A glutamate on one helix of the target, a DUF6673 domain-containing protein from Eubacteriales Family XIII. Incertae Sedis, lies directly beside a phenylalanine, placing a negative charge at the edge of a hydrophobic patch. The binder is a 125-residue nanobody, numbered sequentially along its chain. All structures and outcomes here are unverified predictions from a structural model.

Target sequence: MKNITIGKETFPFDAADLAARKKYCDALDQYIEAAKPIDAKYEASDKKQRDLLEQFEGICREAYAFIDKMFGEGAAIRALGENYNIDACIGAFETLNVAINEHDNNLIEKLPKKVK

Starting design: QVQLQESGGGLVQAGGSLRLSCAASGRTSRIFIVGWFRKAPGKEREFVAAINLLNGTTYYADSVKGRFAFSRDNAKNTVYLQMNSLKPEDTAVYYCVATRLLFTSVKDPDLYDYWGQGTQVTVSS

Initially, the binder's R30 and R100 form salt bridges with that glutamate, E94, while its F32 and L102 rest against the neighboring F93. The rest of CDR3 reaches across the target's helices to F56, D39 and E43. Each trial modifies the baseline, the best design so far.

## Trial 1: L111F

The L111F variant is predicted to bind far less tightly than the baseline. L111, in CDR3, has no lasting contact with the target, and with phenylalanine the model cannot place the binder reliably. The contacts offer no explanation.

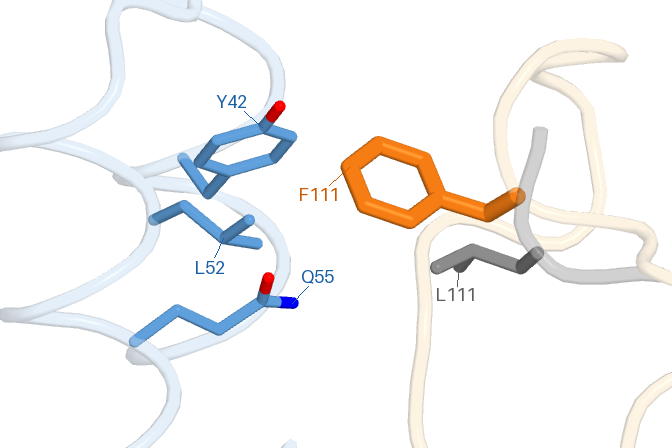
L111F near target Y42, L52 and Q55, with the old side chain gray, the new one orange and target residues blue. Here and below, any dashes link polar atoms that lie close in one sampled model; the text goes by what most predictions agree on, which may be fewer bonds.

## Trial 2: F103M

Carrying F103M, the binder is expected to bind better. The CDR3 phenylalanine lies against target F56 and I59, whereas methionine only grazes D39. However, binder S29 gains contact with target E94, and binder R30 with I90. Removing the rigid ring may let the loops settle differently. This becomes the baseline.

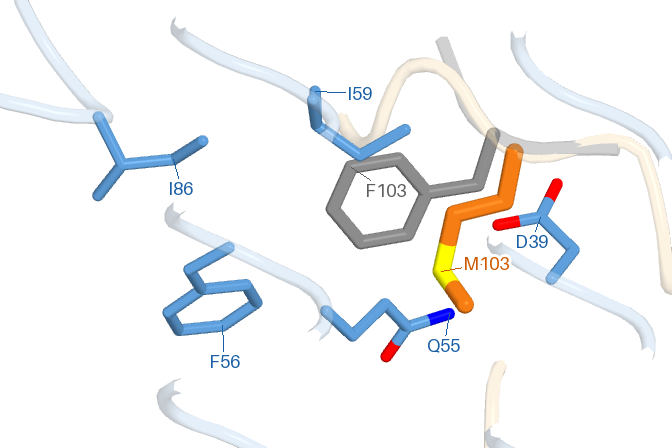
F103M with target D39, F56 and I59.

## Trial 3: M103H, T104E, S105H, L111H

Together, these CDR3 replacements are predicted to reduce affinity sharply, and no reliable complex emerges. Binder T104 had contacted target I32 and K36 and hydrogen-bonded to D39, while S105 touched E43. A glutamate beside D39 could be repelled, but the four effects cannot be separated.

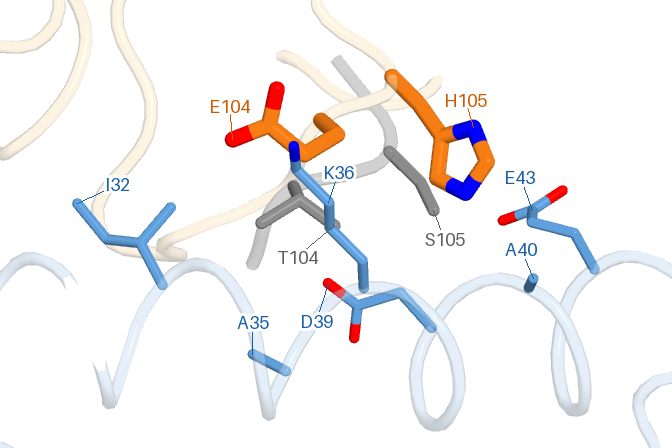
T104E and S105H with target K36, D39 and E43.

## Trial 4: D108N

In a word, the prediction for D108N is better, and by a wide margin. The CDR3 aspartate forms a salt bridge with target K47 but sits close to the like-charged E43. Asparagine gives up the bridge and hydrogen-bonds to E43, so relief from repulsion probably outweighs the loss. Binder R100 also gains contact with target I90, and L101 with F56 and I59. The replacement is carried forward.

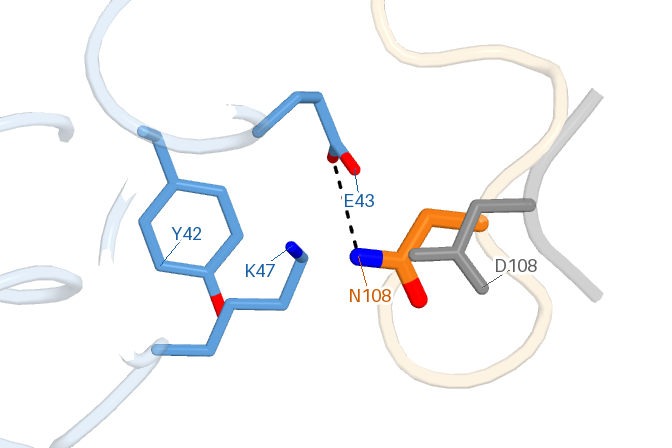
D108N with target Y42, E43 and K47.

## Trial 5: L111F

On this baseline, the L111F variant is computed to bind much less tightly. Both side chains lie against target Y42, so the ring finds no new partner. Meanwhile, binder L101 loses target I59 and L102 loses I32, suggesting that the loop shifts in this setting.

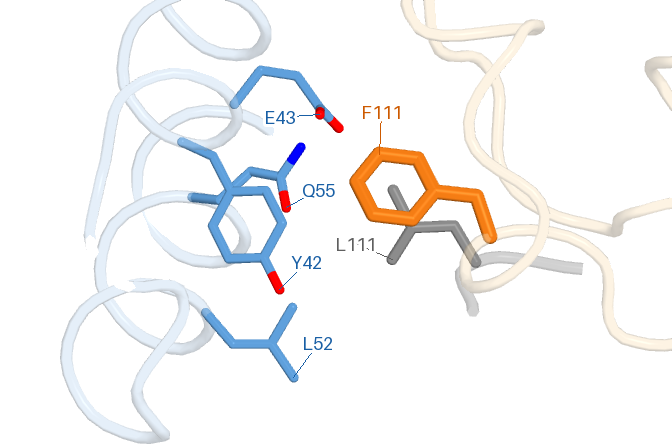
L111F with target Y42, E43 and L52.

## Trial 6: F32R

With F32R, modelled binding is far worse, and the binder's position becomes uncertain. Its F32, in CDR1, covers target I90, F93 and E94. Although arginine might pair with E94, it is probably a poor substitute for a nonpolar ring against the other two.

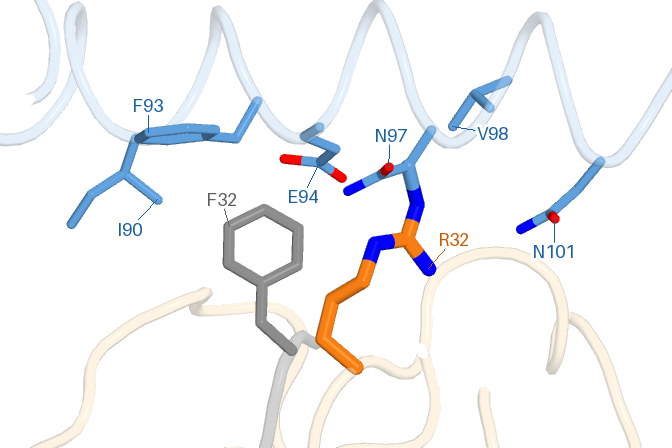
F32R with target I90, F93 and E94.

## Trial 7: S29G, V34M, M103L, S105I

This combination is predicted to lower affinity greatly. The binder's G29 trades serine's hydrogen bond to target E94 for a backbone bond to N97. I105 touches target D39, A40 and E43 but cannot keep serine's hydrogen bond to E43. Binder positions 34 and 103 contribute little contact before or after, while packing against target I32, I59 and I90 diminishes. The lost side-chain hydrogen bonds may matter, though no replacement is isolated.

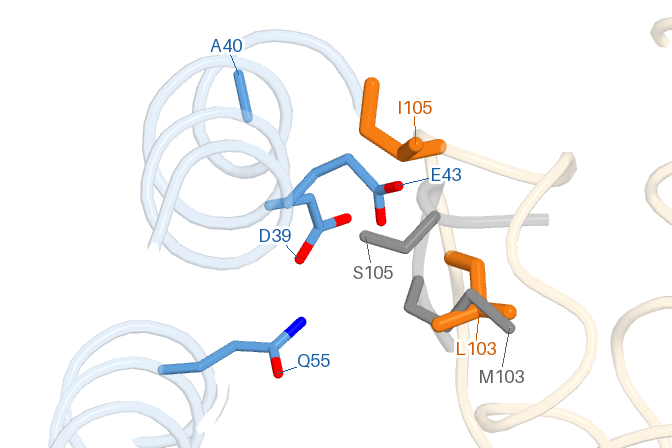
S105I and M103L with target D39, A40 and E43.

## Trial 8: L101N

The computed verdict on L101N is much worse, with no dependable binding arrangement. The CDR3 leucine nestles against target F56 and I59. A polar amide presumably gains too little from these nonpolar neighbors to repay the cost of shedding water.

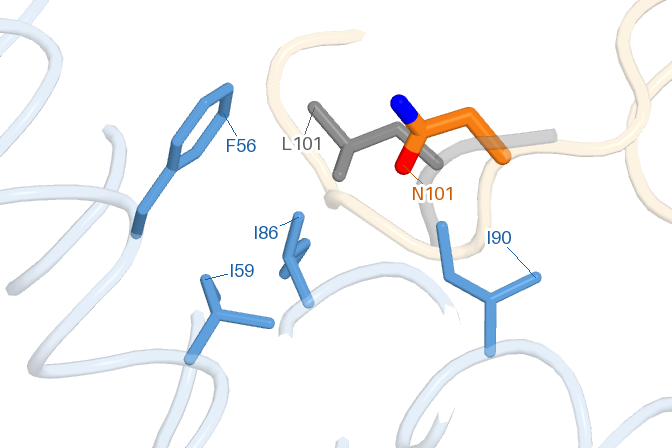
L101N with target F56, I59 and I90.

## Trial 9: N55V

The N55V variant is expected to bind far more weakly, and its placement is unreliable. N55, in CDR2, only brushes target L28, D29 and I32, so its contacts do not explain the result. Valine may disfavor the backbone shape that this loop needs.

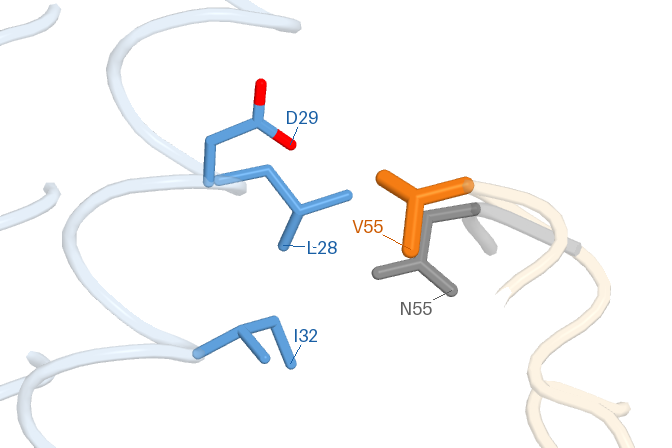
N55V with target L28, D29 and I32.

## Trial 10: L54I

Carrying L54I, the binder fares much worse in predicted binding and adopts no clear position. The CDR2 leucine fits against target L28 and N97. Isoleucine is equally large and similarly hydrophobic but branches nearer the backbone, which suggests that shape matters here.

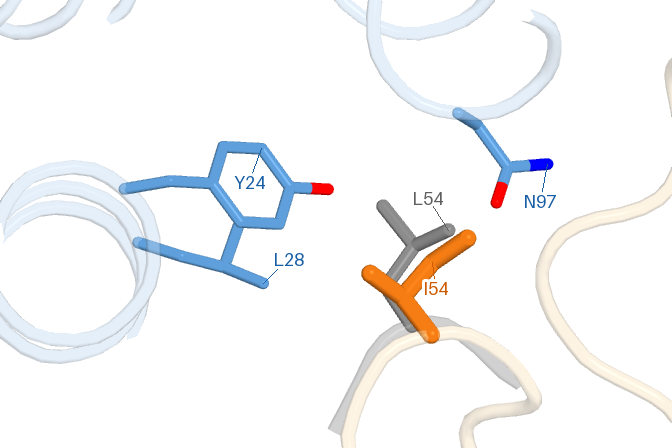
L54I with target Y24, L28 and N97.

## Trial 11: R27H, R30N, V34M, L111F

These replacements together are predicted to enhance affinity. In CDR1, two salt bridges to target E94 give way to a hydrogen bond from H27 and packing by N30, which lacks arginine's contact with I90. M34, like valine, stays clear of the target. Binder F111 now reaches target L52 as well as Y42, although L101 loses I59.

L111F alone was unfavorable twice, so its effect may depend on the accompanying replacements. None can be credited individually, and all four enter the baseline.

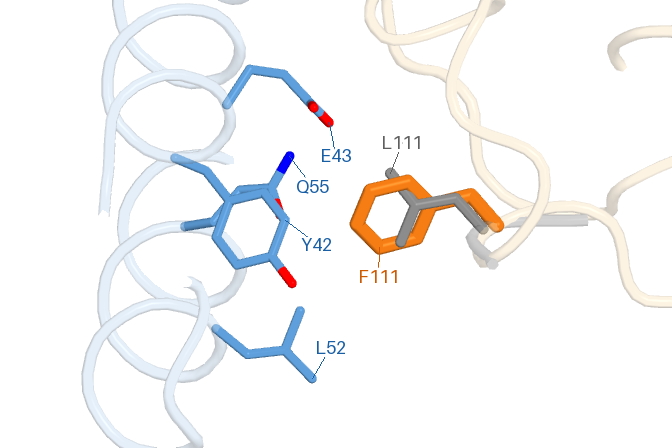
L111F with target Y42, L52 and Q55.

## Trial 12: N30T, N52D, N55E, L102W

For this set, the prediction is far worse, with no convincing complex. Binder L102 had fitted against target Y31, I32 and F93, its backbone hydrogen-bonded to Y31, and tryptophan may be too bulky there. N30 had touched E94, while N52 and N55 skimmed the surface around target I32. New negative charges near target D29 are another possible cause.

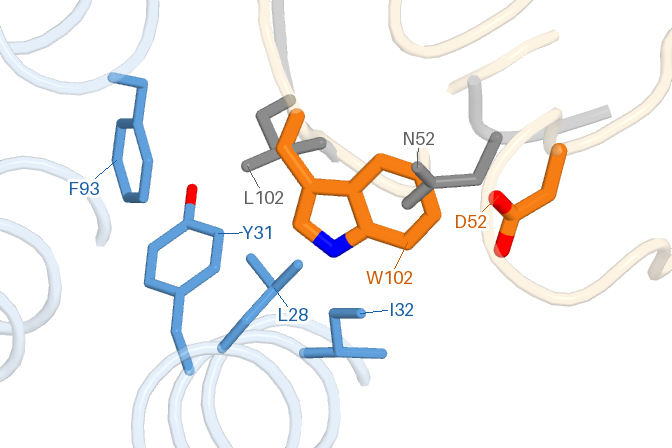
L102W and N52D with target L28, Y31, I32 and F93.

## Trial 13: R100I, L101M, L102V, F111I

This variant is modelled as binding much less tightly, and its orientation is unresolved. The replacements alter four CDR3 contacts at once: R100 with target I90, L101 with F56, L102 with Y31, I32 and F93, and F111 with Y42 and L52. Every new side chain is hydrophobic, so hydrophobicity alone appears insufficient.

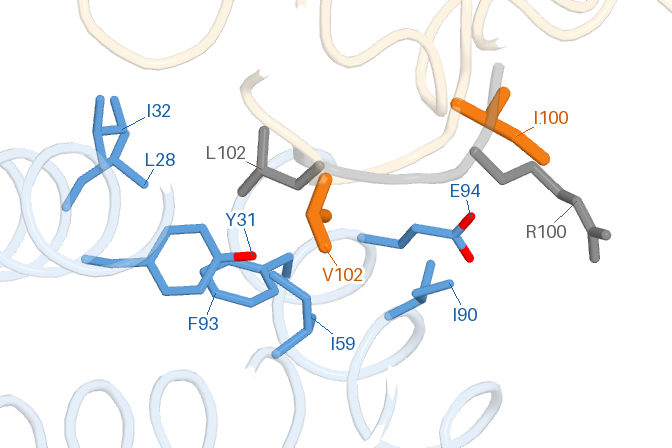
L102V and R100I with target Y31, I32, I90 and F93.

## Trial 14: L101N

Carrying L101N, the current design is expected to bind far worse. Asparagine abandons target F56, and binder L102 moves its packing from Y31 and I32 to I59, C89 and I90. Binder R100 also loses I90. Consistent with trial 8, leucine at 101 seems to hold the loop in register.

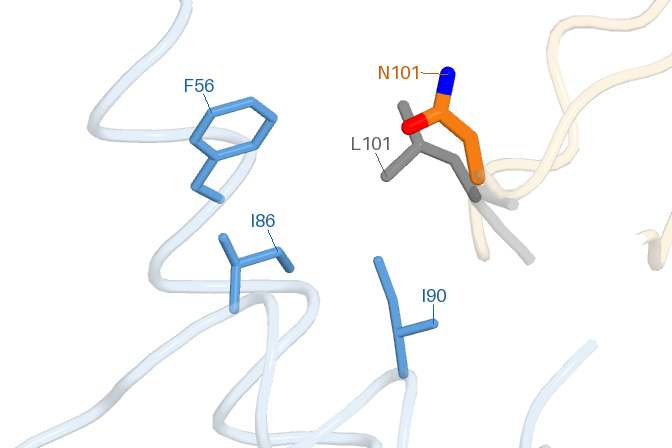
L101N with target F56, I86 and I90.

## Trial 15: T104S

T104S is predicted to weaken binding greatly. Serine preserves the contact with target K36 and both hydrogen bonds to D39. However, binder L102 loses target I32, and S105 slides from E43 to D39. Threonine's extra methyl group may therefore steady this stretch of CDR3.

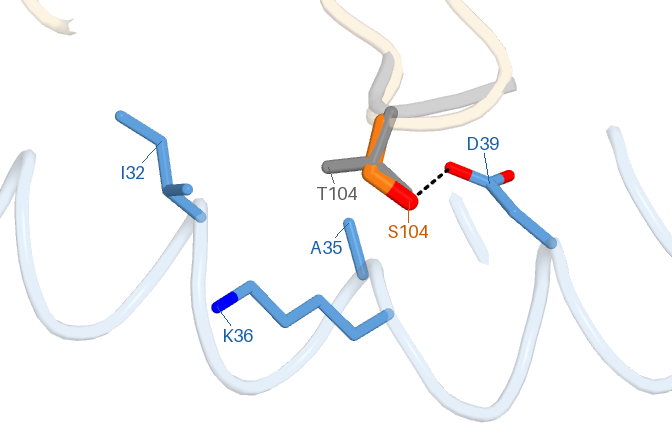
T104S with target I32, K36 and D39.

## Trial 16: F32Y

The modelled outcome of F32Y is much worse, and the binder no longer settles reliably. Its phenylalanine had rested on target I90, F93 and E94. Tyrosine adds only a hydroxyl, which may crowd the patch or be buried without a partner. As with arginine, added polarity appears unwelcome.

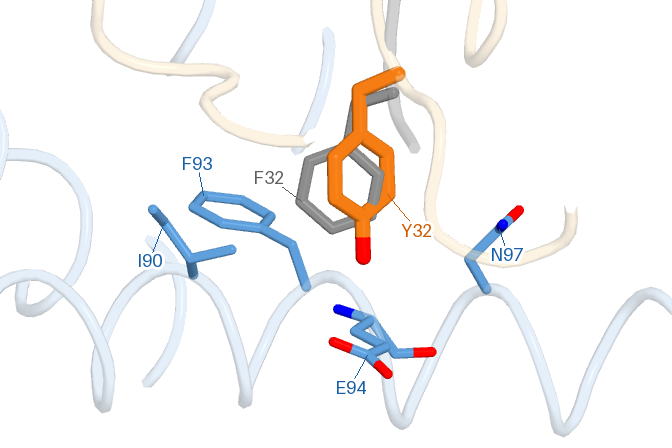
F32Y with target I90, F93 and E94.

## The final design

The best design comes from trial 11 and carries R27H, R30N, V34M, F103M, D108N and L111F. Its interface is modelled with confidence, and it is predicted to bind far better than the starting design.

Final sequence: QVQLQESGGGLVQAGGSLRLSCAASGHTSNIFIMGWFRKAPGKEREFVAAINLLNGTTYYADSVKGRFAFSRDNAKNTVYLQMNSLKPEDTAVYYCVATRLLMTSVKNPDFYDYWGQGTQVTVSS

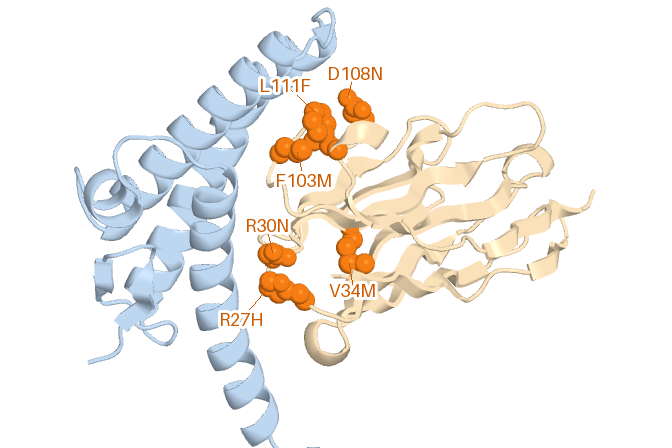
The final complex, with the target pale blue, the binder pale orange and side chains that differ from the start as orange spheres.

## What the target asks of a binder

The predictions favor closely fitted nonpolar side chains at the center: binder F32 on target I90 and F93, L54 on L28, L101 on F56, and L102 among Y31, I32 and F93. Position 103 does better with methionine than with the original ring, while F111 against Y42 and L52 is favored only alongside other replacements.

At the target's acidic residues, the predictions favor neutral hydrogen-bonding partners: binder T104 for D39, N108 for E43, and H27 and S29 for E94, where salt bridges appear dispensable. They argue against a negative charge beside E43, added polarity at binder positions 32 and 101, and valine at 55. Even conservative replacements deserve caution, since L54I, T104S and F32Y each carry a large predicted cost.